# Refining a minibinder against a bacterial RNA methyltransferase

The starting design is an 82-residue helical minibinder that rests mainly on its fourth helix. Its target is a bacterial RNA methyltransferase, possibly just one domain of it.

Target sequence: MVYDQNLELAIDGVCNRWRGLKKKSMFGGIGYLLNGNMAFGIWQDHLVVRCGPKPYQECLEKDHTRVFDVTGRVMKGWVMVAPAGWAKTATLKAWMEIGRSFAKTLPPK

Starting binder: ENRLEKILALFSEEEKEALRKFMENPEAPRRQDRKIRRLFKKVMALAANEKGETSKGVSEEDLEYLMAILFVFALFPPDFFE

The predicted pose of the binder on its target:
Amino acid sequence: MVYDQNLELAIDGVCNRWRGLKKKSMFGGIGYLLNGNMAFGIWQDHLVVRCGPKPYQECLEKDHTRVFDVTGRVMKGWVMVAPAGWAKTATLKAWMEIGRSFAKTLPPK
Amino acid sequence: ENRLEKILALFSEEEKEALRKFMENPEAPRRQDRKIRRLFKKVMALAANEKGETSKGVSEEDLEYLMAILFVFALFPPDFFE
């Protein structure tokens, strides 16, 4: 039930000056919401990224990614990134920018 | 057992509100409805200290699965059901 604290620290370091982003911890995970829409988050040791429908297949083709299916259903437009895929800051930031970019297209909540 | 009860005792007021909203949502995950509904009702009864409720029949995997569903519901509504 414990999320990876190193991932949390790394994400916070990348996005500490990103405006409109709100961090919420719920039910053992963390969500980072841009104007109320989740852009990326943490579930256990995996980075969760909302890439949206257009980039989805391209994102799944990247190393260390898999479908986001923790609820028992695959959530199209979302990917999970294993520790090897977020370990480097540049790669982590690239994933976070993907989620940020899609969340910007959504109406504020 | 002991771990489940500790987790339930640590639910914040915000988490308890999310649990209530999940129970009231007619679009809760349908394919796992009966198992998840049964598990969720048992967990809610334990959290409310209802007489006769125990953690018996709640595995660590079932709890983790419920927490994953609640995590998505709490942070992604209505996106959770799209």

The binder's fourth helix lies against the target's W43, F68, V70 and T71, and joins the second helix in surrounding the target's F27. All structures and binding changes here are computational predictions, not observations.

Each step makes replacements in the binder and compares the result with the reference, the best design so far. Replacements carry forward only when the variant becomes the new reference.

## 1. P29A/E64R/M67L

Binder P29 has no steady contact, E64 hydrogen-bonds to target Q44, and M67 packs against target M1 and F27. With these replacements, the modelled complex seems more loosely bound. No reliable pose emerges, so the contacts cannot explain the loss.

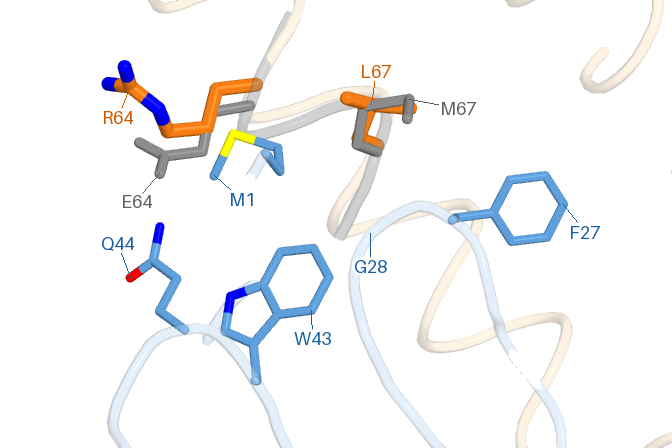
M67L and E64R near target M1, F27 and Q44, with old side chains gray, new ones orange and target residues blue. These views use one predicted model apiece and draw its polar contacts as dashes; some don't hold up in repeat predictions, and the text doesn't count them.

## 2. L70F/V72E/F80H

Binder L70 touches target F27, V72 sits among target F68, T71 and M75, and F80 meets target T71. Given these replacements, the binder is predicted to bind far worse. The pose is uncertain, but burying glutamate in valine's largely nonpolar niche is a plausible cost.

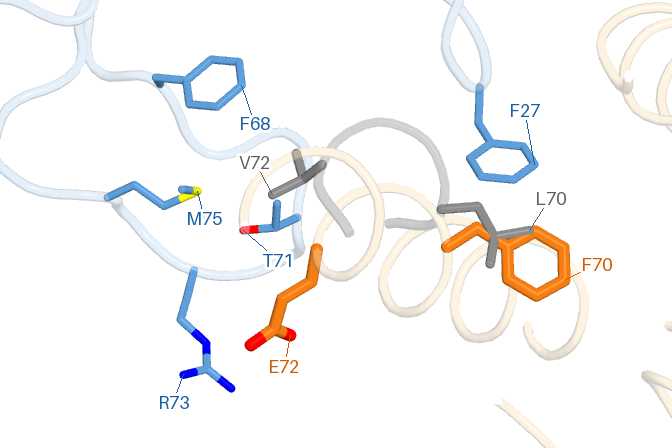
V72E and L70F beside target F27, F68, T71 and M75.

## 3. L19Q/A68F

Binder L19 rests on target F27, and A68 fits against target W43 and V70. In the prediction, this pair weakens binding greatly. There is no dependable pose. Phenylalanine may overfill alanine's space, or glutamine may spoil a hydrophobic contact.

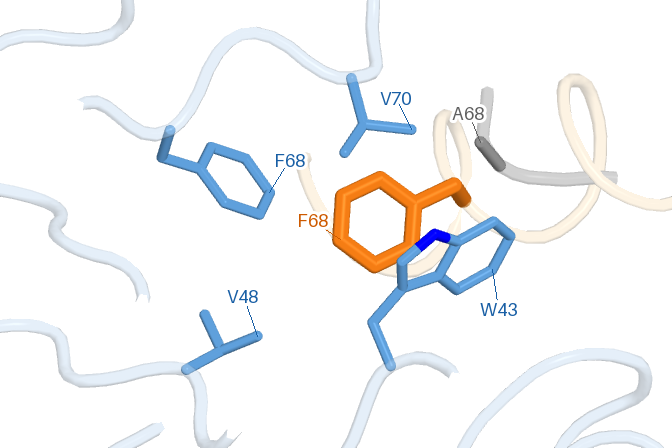
A68F near target W43, F68 and V70.

## 4. E64R/P77N

Binder E64 hydrogen-bonds to target Q44, while P77 grazes target K109. What this pair does to predicted binding is strengthen it, and the variant becomes the reference.

R64 packs against target M1, N77 has no steady contact, and the pose shifts. Binder F40 and M44 reach target F27, binder E27 forms a salt bridge with target R50, and binder F11, E14 and E15 lose some packing. The gain may come from this reseating. It also suggests that E64R alone does not account for step 1.

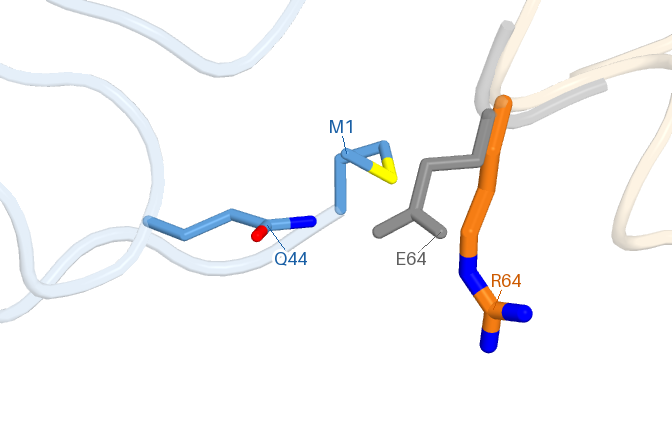
E64R near target M1 and Q44.

## 5. M23Y/D62L

Binder M23 packs against target T71, and D62 has no steady partner. Against the reference, this pair likely ties on predicted binding, so it is set aside. Y23 adds contact with target R73 and L62 stays uninvolved, while binder F40 leaves target F27. The changes may offset each other.

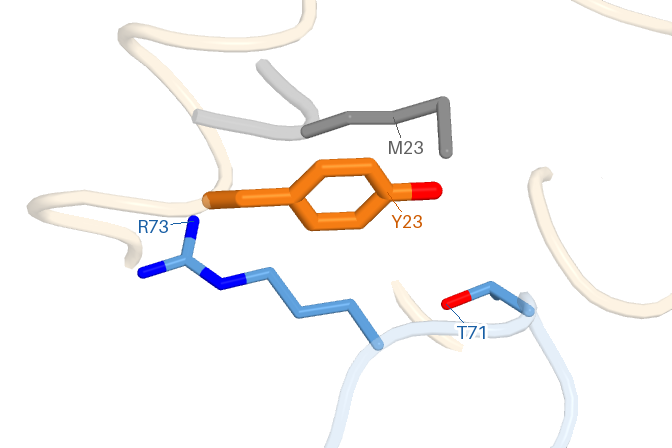
M23Y beside target T71 and R73.

## 6. M44H/M67Y

Binder M44 and M67 both lean on target F27. With these replacements, the modelled complex seems more tightly bound, and both carry forward.

H44 and Y67 keep the F27 contact, and Y67 also reaches target M1. Rings may suit this aromatic neighbor well enough to outweigh some lost packing and the loss of binder E27's salt bridge. Neither replacement can be credited alone.

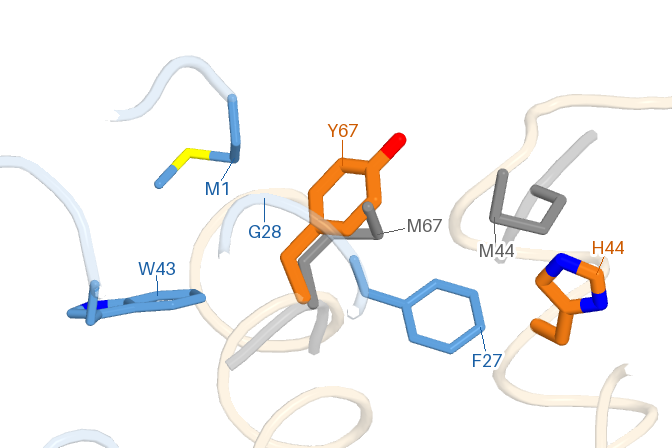
M67Y and M44H near target M1, F27 and W43.

## 7. K41E/Y67R/F81E

Binder K41 has no steady contact, Y67 touches target M1 and F27, and F81 touches target F27. Given these replacements, the binder is expected to bind better, making this the new reference.

E41 remains off the interface, and R67 and E81 only brush the target. However, binder F80 and E82 now pack against target F27, with E82 giving up a salt bridge to target K24. The benefit may lie in this rearranged tail. Position 67 evidently need not be aromatic.

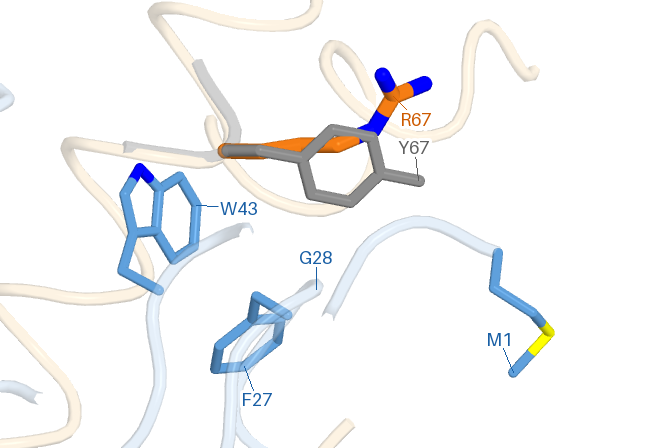
Y67R near target M1, F27 and W43.

## 8. F71Y/E82I

Binder F71 nestles among target M26, G29, W43 and F68. E82 packs against target F27 and hydrogen-bonds to its backbone. In the model, this pair weakens binding sharply.

Y71 gains hydrogen bonds to the backbone of target I30 and I42 but loses F68. I82 has no steady contact, and binder H44 leaves target F27. The new bonds may not repay burying a hydroxyl and releasing the tail.

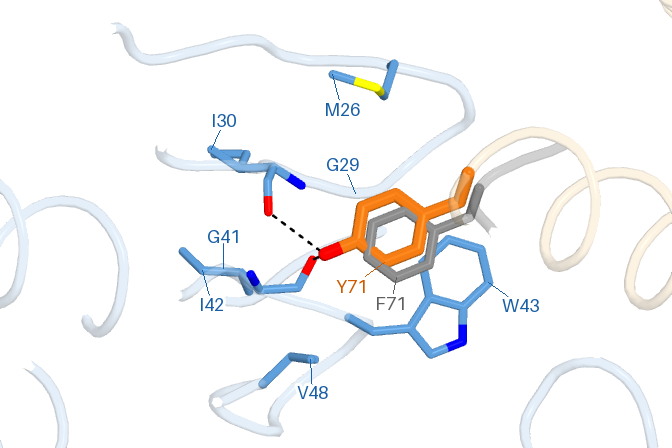
F71Y among target M26, G29, I30, I42 and W43.

## 9. H44K/F76N

Binder H44 touches target F27, and F76 lies on target M75 and W78. These replacements leave predicted binding about as it is, and the reference stays.

K44 still packs against F27, while N76 only skims target R50, M75 and W78. New contacts from binder P26 and E27 to target M75 may make up for the missing ring.

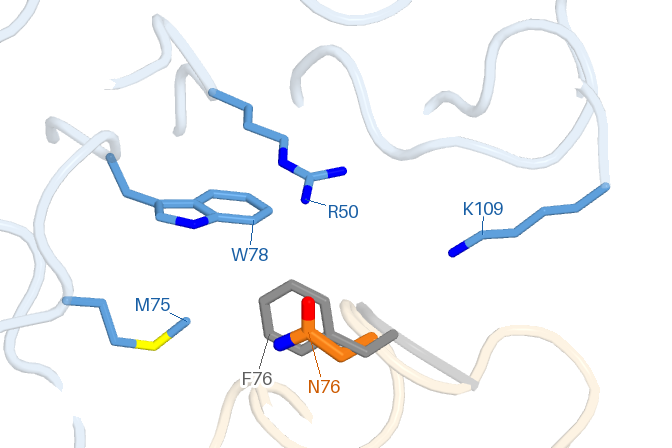
F76N near target R50, M75 and W78.

## 10. F11L/M23Y/T54R

Binder F11 and T54 have no steady contact. M23 packs against target T71 and now has a backbone hydrogen bond with target R73. Against the reference, this set likely loses heavily on predicted binding.

Y23 touches both target residues but lacks the hydrogen bond, while L11 and R54 stay uninvolved. That bond, absent from the reference in step 5, might explain why tyrosine was tolerated there.

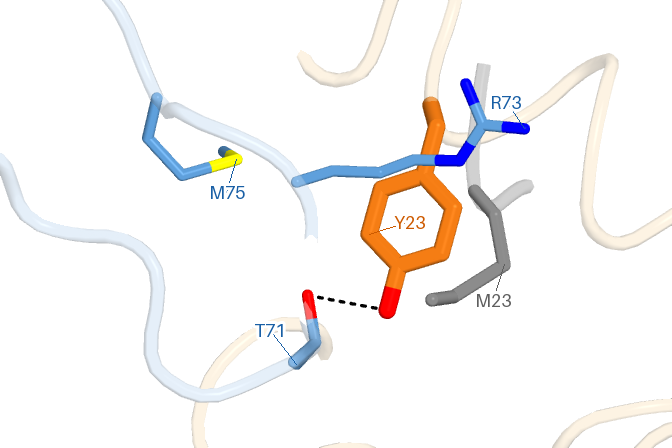
M23Y near target T71, R73 and M75.

## 11. M23Y/K35R/E82Q

Binder M23 holds target T71 and R73, K35 has no steady partner, and E82 holds target F27. With these replacements, the modelled complex seems far more loosely bound.

Y23 only grazes its partners, R35 makes no steady contact, and both Q82 and binder F80 come off target F27. Loosening two sites at once is a likely cause.

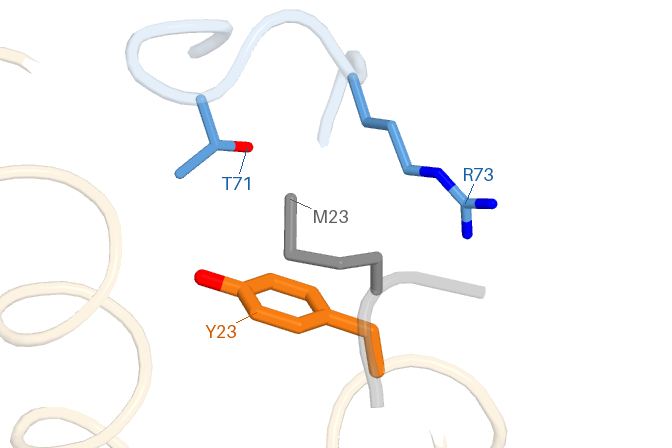
M23Y beside target T71 and R73.

## 12. M23Y/A47V

Binder M23 contacts target T71 and R73, whereas A47 has no steady contact. Given this pair, the binder is predicted to bind worse.

V47 stays off the target. Y23 again lacks the backbone bond to R73 but gains a hydrogen bond to T71, which may be why the loss is milder than in steps 10 and 11.

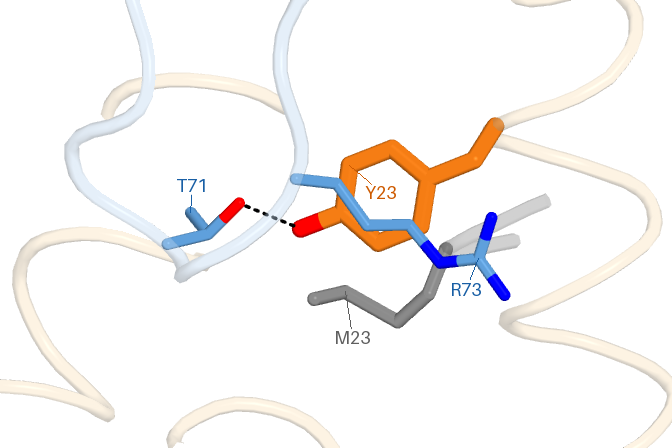
M23Y with target T71 and R73.

## 13. N25D/L70E

Binder N25 has no steady partner, and L70 packs against target F27. In the prediction, this pair weakens binding greatly.

D25 remains uninvolved. E70 still meets F27, but binder A74 and E82 no longer do. A carboxylate in this hydrophobic cluster probably disturbs the packing around the ring.

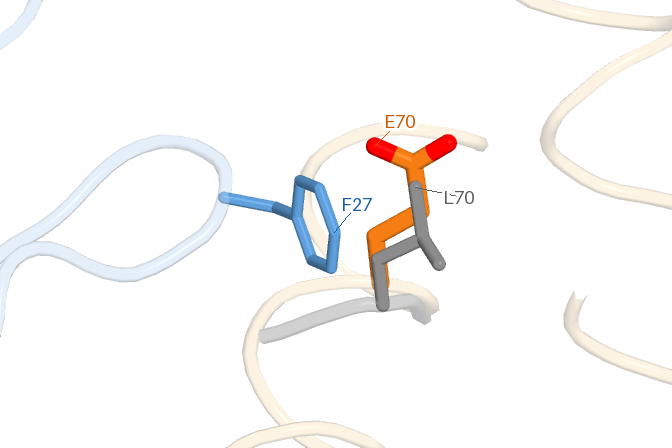
L70E beside target F27.

## 14. M23Y/E82Q

Binder M23 and E82 pack against target T71 and F27 and hydrogen-bond to target R73 and F27, respectively. What this pair does to predicted binding is weaken it severely.

Both new residues keep the packing, but both hydrogen bonds disappear. Binder E27's regained salt bridge to target R50 apparently cannot compensate.

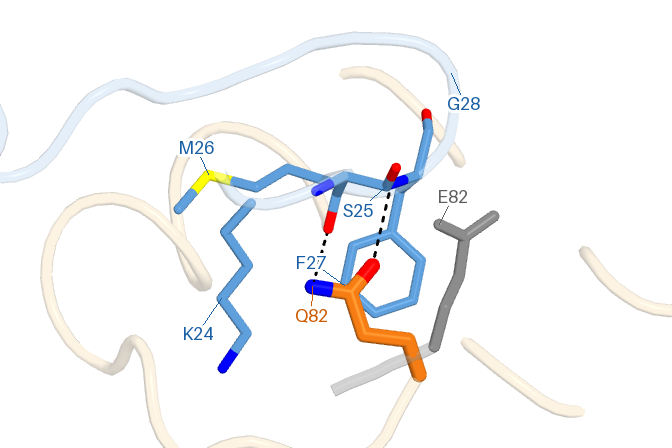
E82Q near target K24, M26, F27 and G28.

## 15. V72L/A74D

Binder V72 touches target F68, T71 and M75, while A74 touches target M26 and F27. Against the reference, this pair likely loses by a wide margin on predicted binding.

L72 loses F68, and D74, F80 and E82 all lose target F27. Leucine may fit the niche poorly, and aspartate puts charge against a nonpolar surface. Either could unseat the helix.

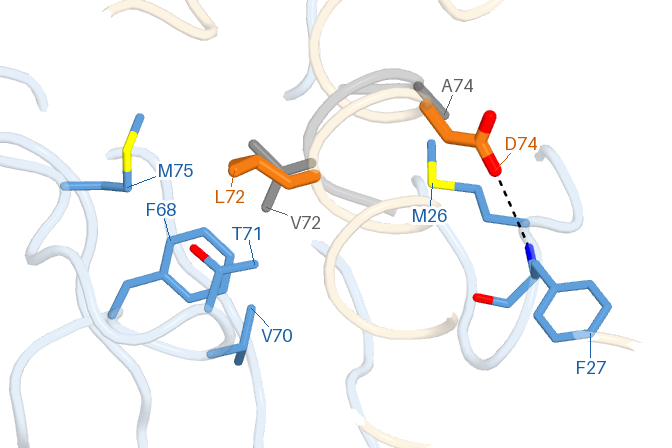
V72L and A74D near target M26, F27, F68, T71 and M75.

## 16. F11L/M23Y/K35R

Of these binder positions, only M23 has steady contacts, with target T71 and R73. With the three replacements, the modelled complex seems much more loosely bound.

L11 and R35 stay off the target, and Y23 packs without the backbone bond. Tyrosine is the recurring suspect, although it is never tested alone and its companions could affect the fold.

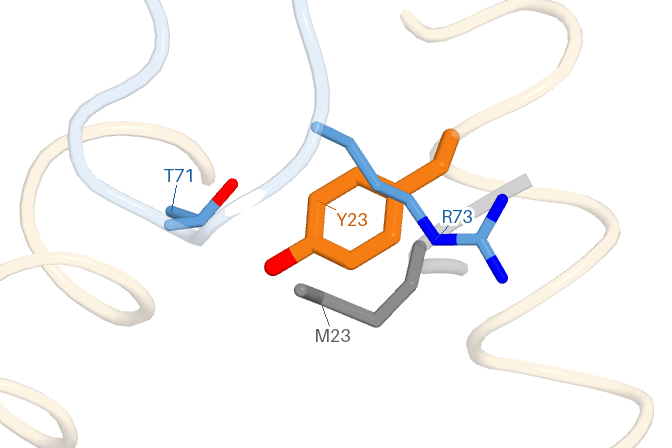
M23Y next to target T71 and R73.

## 17. R67T/F71I

Binder R67 brushes target F27 and W43, and F71 sits among target M26, G29, W43 and F68. Given this pair, the binder is expected to bind far worse. No reliable pose results. Isoleucine may underfill the ring's pocket, and both new residues are beta-branched, which suits a helix less well.

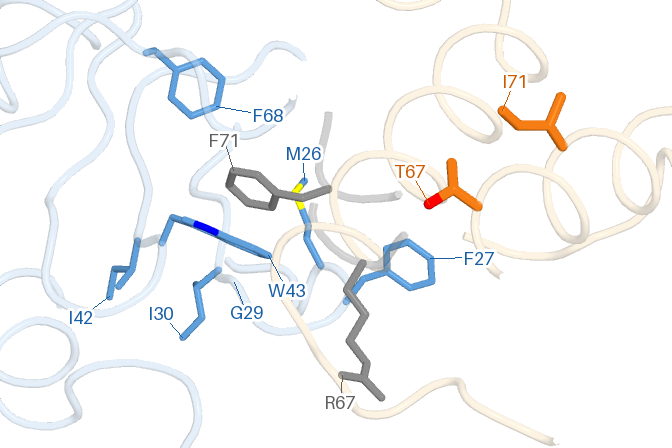
F71I and R67T, laid onto the earlier design's pose, near target M26, F27, W43 and F68.

## The final design

The best design is the reference from step 7, carrying K41E/M44H/E64R/M67R/P77N/F81E. It has a confidently modelled interface and is predicted to bind far better than the start.

Final binder: ENRLEKILALFSEEEKEALRKFMENPEAPRRQDRKIRRLFEKVHALAANEKGETSKGVSEEDLRYLRAILFVFALFNPDFEE

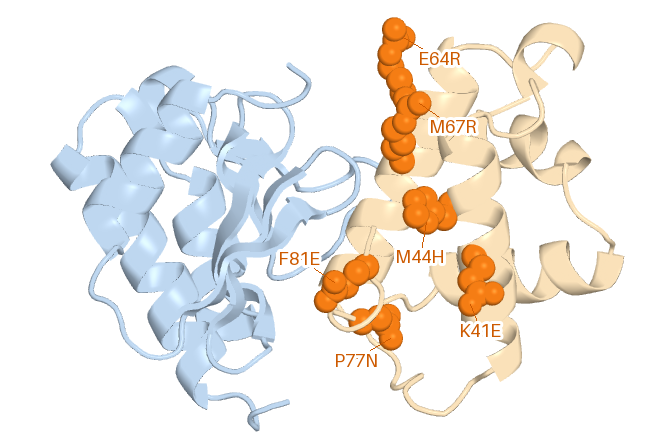
The whole final complex, with the target pale blue, the binder pale orange and side chains that differ from the start as orange spheres.

## What this target wants

The predictions favor a hydrophobic fourth helix with closely matched side chains: small residues at binder 68 and 74, leucine at 70, phenylalanine at 71 and valine at 72. These cover target M26, F27, W43, F68 and V70. Binder Y65 and L75 extend the interface, though neither is varied.

Target F27 is a hub, also touched by binder H44, F80 and E82. The favored design keeps E82's hydrogen bond to its backbone, along with the backbone bond from binder M23 to target R73. Binder positions 44, 67 and 76 appear more accommodating, including of polar residues.

Since replacements come in groups, individual blame remains an inference. Still, the predictions argue against acids at binder 70, 72 and 74, bulk at 68, replacing F71 or E82, and tyrosine at 23 once the backbone bond has formed.